# Designing an antibody Fv against a Caldanaerobius Coat F domain-containing protein

Target, a Coat F domain-containing protein from Caldanaerobius: MTERELLVLQDQLSNEELLIKKFRSYANESSDPEIKDECNRIAQKHMNHFNMLMRHINSAAAQGQYGQGYMPQRMY

Starting Fv, numbered sequentially along each chain: VH: EVQLVESGPGLVKPSETLSLTCTVSRFSISYQSWTWIRQPPGKGLEWIGGIHYLLGTDYSSWAKSRVTISVDTSKNQFSLKLSSVTAADTAVYYCARAKLLYEEFSSYIDLWGQGTLVTVSS VL: DIQMTQSPSSLSASVGDRVTITCQSIKSKKIYSVGWYQQKPGKAPKLLIYEASSLQSGVPSRFSGSGSGTDFTLTISSLQPEDFATYYCAGQYHYSLLLTFGQGTKVEIK

Structure prediction before any mutation:
Amino acid sequence: MTERELLVLQDQLSNEELLIKKFRSYANESSDPEIKDECNRIAQKHMNHFNMLMRHINSAAAQGQYGQGYMPQRMY
Amino acid sequence: EVQLVESGPGLVKPSETLSLTCTVSRFSISYQSWTWIRQPPGKGLEWIGGIHYLLGTDYSSWAKSRVTISVDTSKNQFSLKLSSVTAADTAVYYCARAKLLYEEFSSYIDLWGQGTLVTVSS
Amino acid sequence: DIQMTQSPSSLSASVGDRVTITCQSIKSKKIYSVGWYQQKPGKAPKLLIYEASSLQSGVPSRFSGSGSGTDFTLTISSLQPEDFATYYCAGQYHYSLLLTFGQGTKVEIK
Repeated sequence: MTERELLVLQDQLSNEELLIKKFRSYANESSDPEIKDECNRIAQKHMNHFNMLMRHINSAAAQGQYGQGYMPQRMY
Repeated sequence: EVQLVESGPGLVKPSETLSLTCTVSRFSISYQSWTWIRQPPGKGLEWIGGIHYLLGTDYSSWAKSRVTISVDTSKNQFSLKLSSVTAADTAVYYCARAKLLYEEFSSYIDLWGQGTLVTVSS
Repeated sequence: DIQMTQSPSSLSASVGDRVTITCQSIKSKKIYSVGWYQQKPGKAPKLLIYEASSLQSGVPSRFSGSGSGTDFTLTISSLQPEDFATYYCAGQYHYSLLLTFGQGTKVEIK
């Protein structure tokens, strides 16, 4: 994996993180159970995308290609 | 060998706040999902709530008004605060790790602490 | 929160018996995930089965899980002395962290 490819993956991970947080917030603020469930489902789809991208970064870090992976903007 | 150890007061007075800490050893708490479960004496398991590093927190319906779960990554700990306790809150409290399989939309608890008894008594 | 009902609440069995425990969603809502847990007196629970039928590492092959939708089963094909314990199912109904435990099934020596 090149440095340029790593930067692109990090940008995509940041976008996925933002979408996860937005849809979790929408779900938590909604009083409609169907909208809550759909917003949580969308957040889960983005979490799935996040994990797929993280596997590529984590594989490269484990093989010593890069010393650090992706750090979410908010941890917990 | 990853280990989870609950700590905190074993006796809490009614109306006060129950406060427990789970210390995680030999594994980073970061990028994981953590949960609290309790078991009243002689009764079944009851899920309290969980916290995930990106999905945030979820609580059981009874817990939402009284429970806060938080993580301290610098100490490799996560905690439970349960406010306004009564005798009904007497239980063994477990901290645990939840594994999430996002493609399957599934969750399960693969690692449990030893449990700590908390008694609510005057 | 959706409730899980286990059946039976308790049973007595002999070493070598085939034991079956069921777990059902009360409101007939689809369950996205089911896990099975074993608890011995004074000990923390231990994961046996995840995703309804997948055997956790280190768990003997006499344990198996099946089912889908609203009805799930844990089977012990030939009961051993160390299998006398209380068993819990736990279900997931929503795209969230929320889990719900069944009330438990105590398996006792006959």

All structures and effects described here are computed predictions, and none has been confirmed by experiment.

## The heavy-chain loops and CDR-L3

Step 1 changes VH Ser30 to Arg and VL Tyr95 to Trp. The serine in CDR-H1 grazes target Met75 and Tyr76, while the tyrosine in CDR-L3 rests on target Asn40 and Arg41. Applied to the starting design, the pair is predicted to be binding-neutral. VH Arg30 meets target Met75, and VL Trp95 adds target Gln44 and a backbone hydrogen bond to Asn40. Lost CDR-H1 bonds to target Tyr76 may offset these gains.

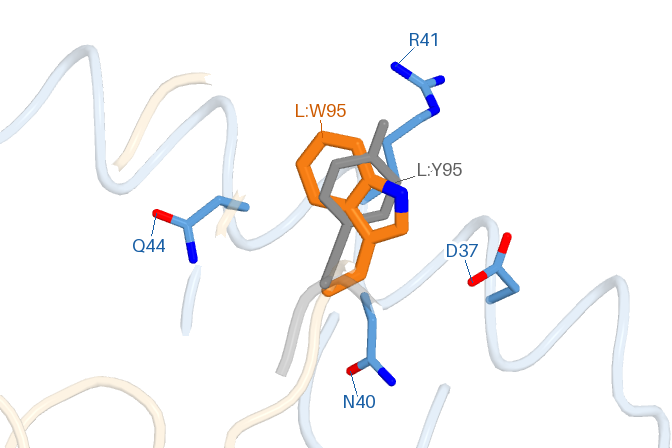
VL Tyr95 to Trp beside target Asn40, Arg41 and Gln44, with the old side chain gray, the new one orange and target residues blue. Dashes in these pictures mark polar contacts in a single prediction; some don't hold up in repeat predictions, and the text doesn't count them.

Step 2 changes VH Tyr53 to Lys in CDR-H2, replacing a ring that lies against target Met47, Pro72 and Tyr76. Predicted binding strength seems level with the running best, still the starting design. The lysine finds no lasting partner, but VH Tyr102 takes up contact with target Tyr76, perhaps compensating.

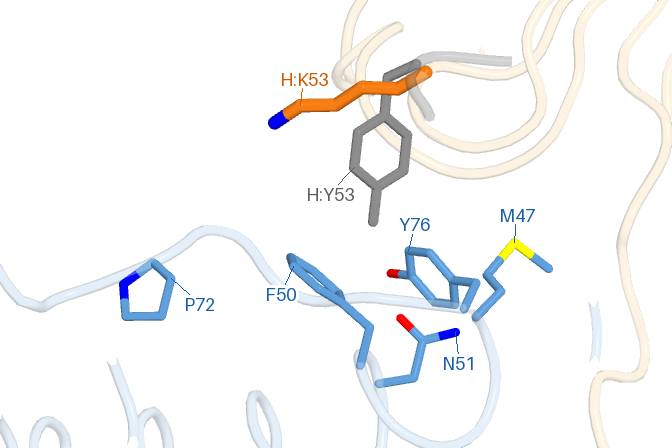
VH Tyr53 to Lys near target Met47, Pro72 and Tyr76.

Step 3 combines VH His52 to Asp with VH Leu55 to Gly. The histidine touches target Met47, and the leucine lies along target Arg24, with a backbone hydrogen bond to it. As a result of these edits, predicted affinity is lost. The variant cannot be placed reliably on the target. A charge beside methionine and the removal of a nonpolar side chain are both plausible causes.

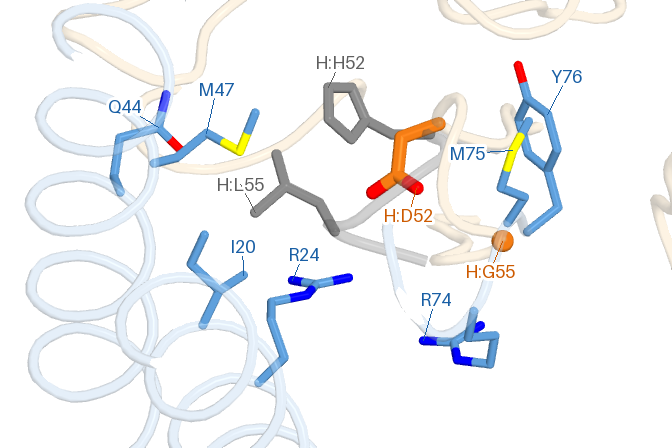
VH Leu55 to Gly and His52 to Asp, laid onto the earlier pose near target Arg24 and Met47.

Step 4 changes VH Gly56 to Asp and VH Asp58 to Thr. The glycine only brushes target Arg24, whereas the aspartate forms a salt bridge with it. The modelled affinity conferred by the pair trails that of the running best, and the pose is uncertain. Moving the negative charge along the loop apparently fails to replace the bridge, though losing glycine's flexibility could also matter.

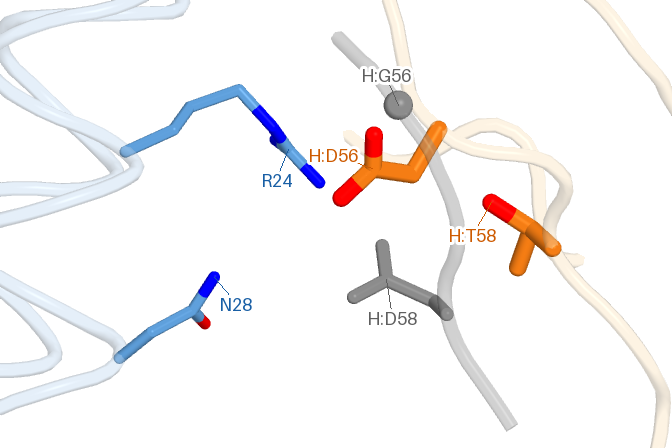
VH Gly56 to Asp and Asp58 to Thr near target Arg24 and Asn28.

Step 5 changes VH Gln32 to Arg and VH Tyr102 to Ile. The glutamine has a backbone hydrogen bond with target Tyr76, and the tyrosine in CDR-H3 covers target Met47, Asn48 and Asn51. Against the target, these edits make for a worse predicted binder, with no dependable pose. Isoleucine may cover this helical surface less well than a flat ring, but the arginine could equally be responsible.

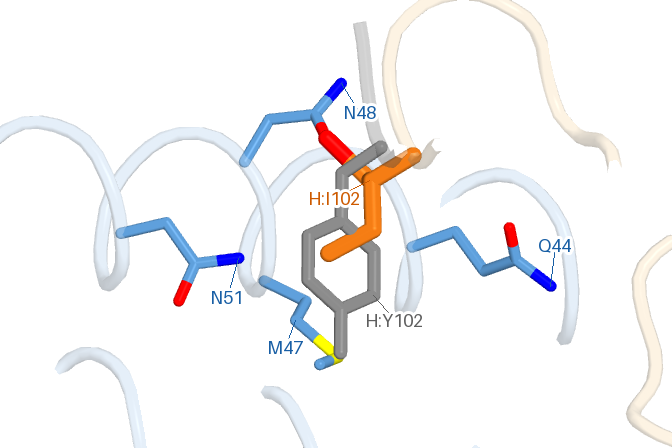
VH Tyr102 to Ile beside target Met47, Asn48 and Asn51.

Step 6 pairs VH Ser30 to Lys, at the edge of target Met75 and Tyr76, with VH Leu54 to Phe. The leucine nestles among target Glu17, Ile20, Met47 and Phe50. The substitutions reduce computed affinity and leave the placement unresolved. Since position 30 accepts a long cation in step 1, crowding by the phenylalanine is the likelier explanation.

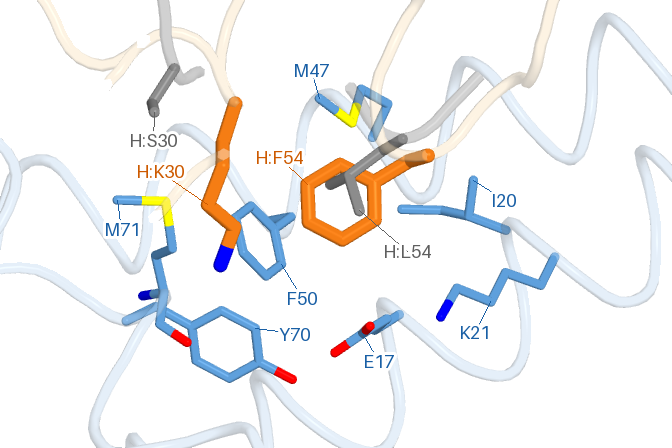
VH Leu54 to Phe and Ser30 to Lys, with target Glu17, Ile20, Met47 and Phe50.

Step 7 changes VH Ile51 to Trp, where the isoleucine contacts target Tyr76. Applied to the running best, the edit is binding-neutral in the prediction. The pose shifts, the tryptophan holds no stable target contact, and CDR-H1 loses hydrogen bonds to target Tyr76. This suggests that the hold on the target's C-terminal tail is fairly dispensable.

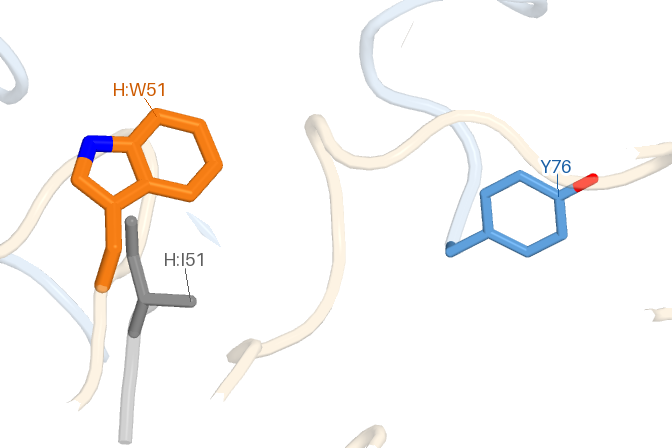
VH Ile51 to Trp near target Tyr76.

Step 8 changes VL Tyr95 to Phe, removing the hydroxyl from the ring that rests on target Asn40 and Arg41. Predicted binding strength seems far higher than for the running best, and the edit is carried forward. The ring now lies against target Gln44, while VH Tyr31 gains a backbone hydrogen bond to target Tyr76. Smaller than tyrosine or tryptophan and lacking their polar groups, phenylalanine may settle more easily against the helix.

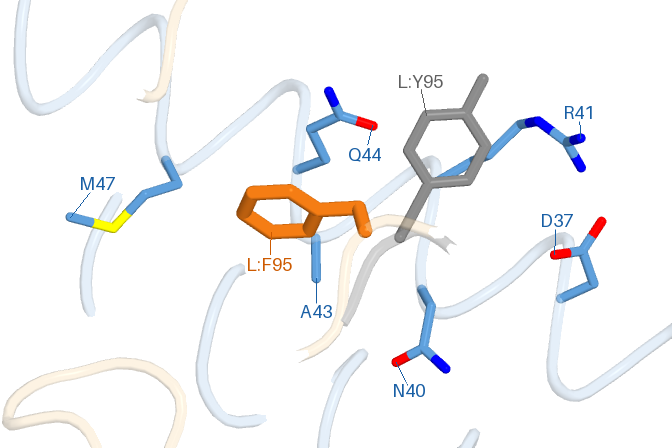
VL Tyr95 to Phe beside target Asn40, Arg41 and Gln44.

## Around target Met47 and Arg24

Step 9 changes VH Ile51 to Ala and VH Leu54 to Thr. The isoleucine touches target Tyr76, and the leucine now contacts target Glu17, Met47, Phe50 and Pro72. As a result, much predicted affinity is lost, and no convincing pose emerges. Short, polar threonine probably underfills a largely hydrophobic site, although the alanine may also weaken the loop's support.

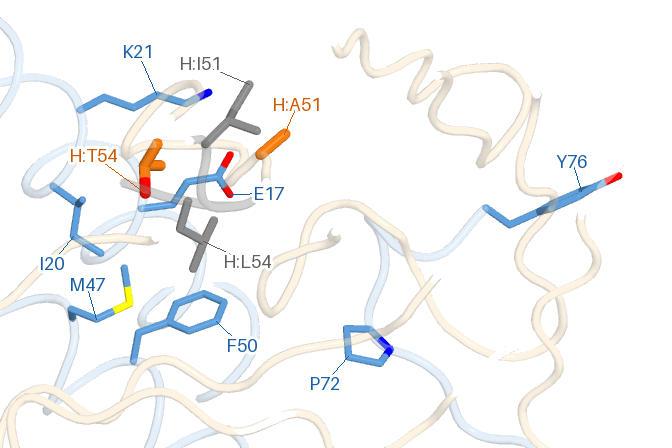
VH Leu54 to Thr and Ile51 to Ala, with target Met47, Phe50 and Tyr76.

Step 10 changes VH Tyr31 to Ser and VH Tyr102 to Leu. The first ring contacts target Met71, Pro72 and Met75, and the second spans target Met47 and Asn51. The expected affinity conferred by these edits trails that of the running best. The serine has no persistent contact, the leucine keeps only target Met47, and other contacts with target Tyr76 disappear. Reduced coverage at either site could explain the decline.

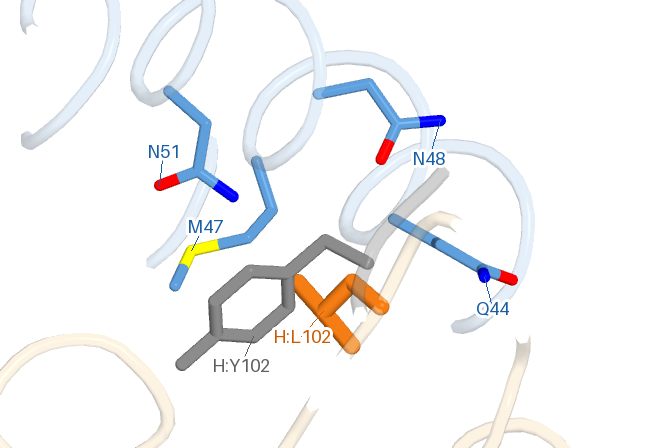
VH Tyr102 to Leu beside target Met47 and Asn51.

Step 11 combines VH Tyr53 to Lys with VH Leu55 to Trp. The tyrosine lies on target Pro72, Met75 and Tyr76, and the leucine on target Arg24 and Met47. Against the target, the pair makes for a better predicted binder and becomes the running best. In a shifted pose, the lysine just skims target Tyr76. The tryptophan preserves the leucine's contacts and extends across target Asn40, Ala43 and Gln44. Its broad indole probably supplies the gain, since the lysine alone is neutral in step 2, albeit on a different background.

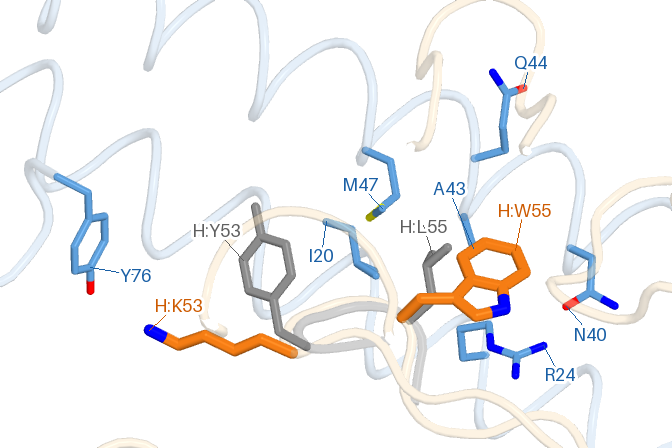
VH Leu55 to Trp and Tyr53 to Lys, with target Arg24, Asn40, Ala43, Gln44 and Met47.

Step 12 changes VH Tyr31 to Phe, where the tyrosine now leans on target Tyr76. The substitution is neutral with respect to modelled affinity and is not kept. Phenylalanine touches target Met75 as well as Tyr76, so the hydroxyl appears to matter little here.

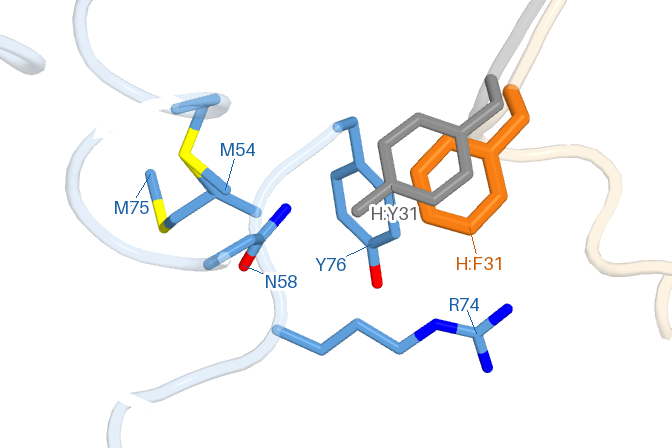
VH Tyr31 to Phe near target Met75 and Tyr76.

Step 13 changes VH Trp55 to Met and VH Tyr102 to His. The tryptophan reaches from target Arg24 to Met47, while the tyrosine covers target Met47 and Asn51 and has a backbone hydrogen bond with Gln44. Applied to the running best, the edits are predicted to disfavor binding strongly. No trustworthy pose remains. Both side chains shrink around target Met47, and their effects cannot be separated.

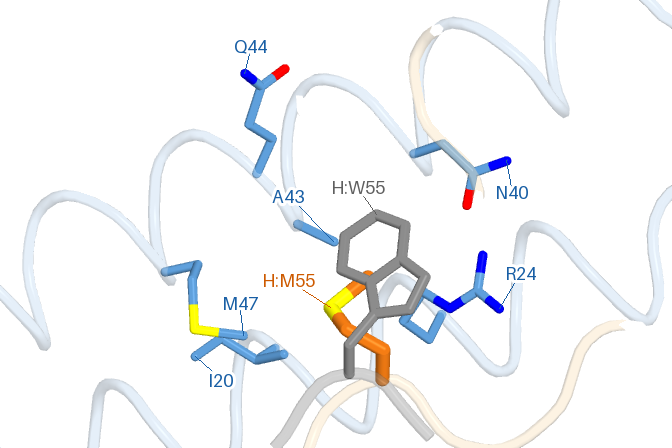
VH Trp55 to Met among target Arg24, Ala43, Gln44 and Met47.

Step 14 changes VH Asp58 to Gln, at the salt bridge with target Arg24. Computed binding strength seems far lower than for the running best, and the pose becomes uncertain. Glutamine can form hydrogen bonds but has no charge. Together with the threonine variant in step 4, this points to a need for the carboxylate.

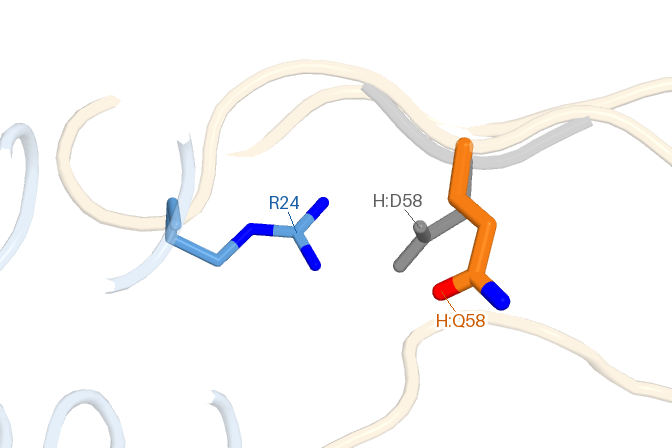
VH Asp58 to Gln, laid onto the earlier pose beside target Arg24.

Step 15 changes VH Trp55 to Tyr, exchanging the ring that covers target Arg24, Asn40, Ala43, Gln44 and Met47. As a result of this edit, predicted affinity falls sharply, and the model finds no reliable placement. Aromatic character alone appears insufficient. In this background, the site probably depends on the width and shape of the indole.

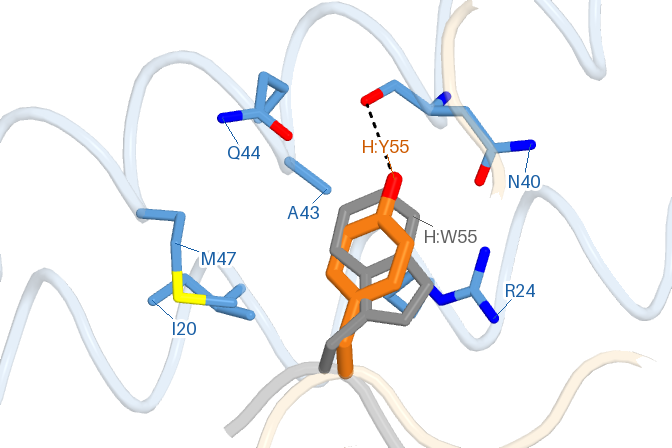
VH Trp55 to Tyr among target Arg24, Asn40, Ala43, Gln44 and Met47.

## The edges of the interface

Step 16 changes VH Tyr31 to Ile and VL His94 to Gln. The tyrosine contacts target Tyr76, and the histidine in CDR-L3 only just reaches target Asp37. The predicted affinity conferred by the pair exceeds that of the running best, and both edits are kept. The isoleucine makes no sustained contact, but the glutamine hydrogen-bonds to target Asp37. VL Phe95 also reaches that aspartate, and VL Tyr32 hydrogen-bonds to target Gln44. Closer light-chain engagement may explain the gain, though neither edit is tested alone.

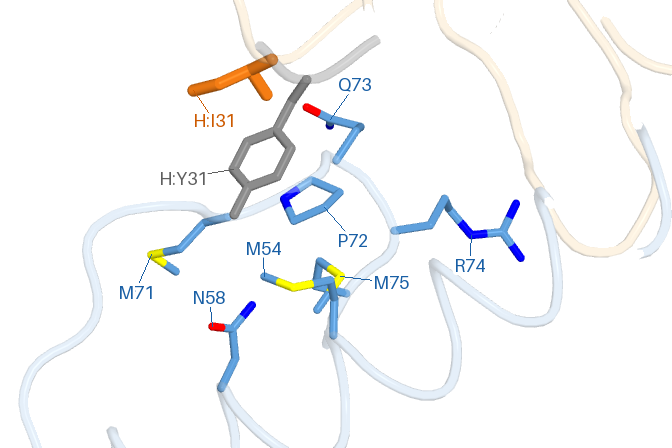
VH Tyr31 to Ile near target Met71, Pro72 and Met75.

## What the target asks of a binder

The best design overall carries VH Ile31, Lys53 and Trp55 with VL Gln94 and Phe95. It has a confidently modelled interface and is predicted to bind far better than the starting Fv.

Final Fv: VH: EVQLVESGPGLVKPSETLSLTCTVSRFSISIQSWTWIRQPPGKGLEWIGGIHKLWGTDYSSWAKSRVTISVDTSKNQFSLKLSSVTAADTAVYYCARAKLLYEEFSSYIDLWGQGTLVTVSS VL: DIQMTQSPSSLSASVGDRVTITCQSIKSKKIYSVGWYQQKPGKAPKLLIYEASSLQSGVPSRFSGSGSGTDFTLTISSLQPEDFATYYCAGQYQFSLLLTFGQGTKVEIK

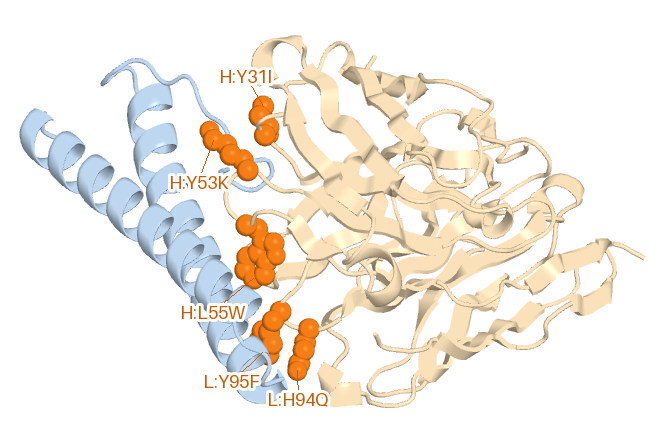
The final complex, with the target pale blue, the binder pale orange and side chains that differ from the start as orange spheres.

The predictions favor covering the helical face around target Met47. VH Leu54 offers a medium-sized nonpolar side chain to target Met47 and Phe50, VH Trp55 spreads a broad ring from target Arg24 to Gln44, and VH His52, Tyr102 and Phe105 complete the cover. Alongside them, VL position 95 does best with a plain phenyl ring.

Polar partners border this patch. The predictions favor a negative charge at VH position 58 for target Arg24. In the final model, target Asp37 pairs with VL Lys30 and Gln94, and target Gln44 with VL Tyr32.

The predictions argue against neutralizing VH Asp58 or replacing VH Trp55 with a smaller ring. Less firmly, because those edits come in pairs, they discourage resizing VH Leu54 or shrinking VH Tyr102. Contacts with the target's C-terminal tail vary from step to step and are absent from the final interface, so the predictions favor building on the helices.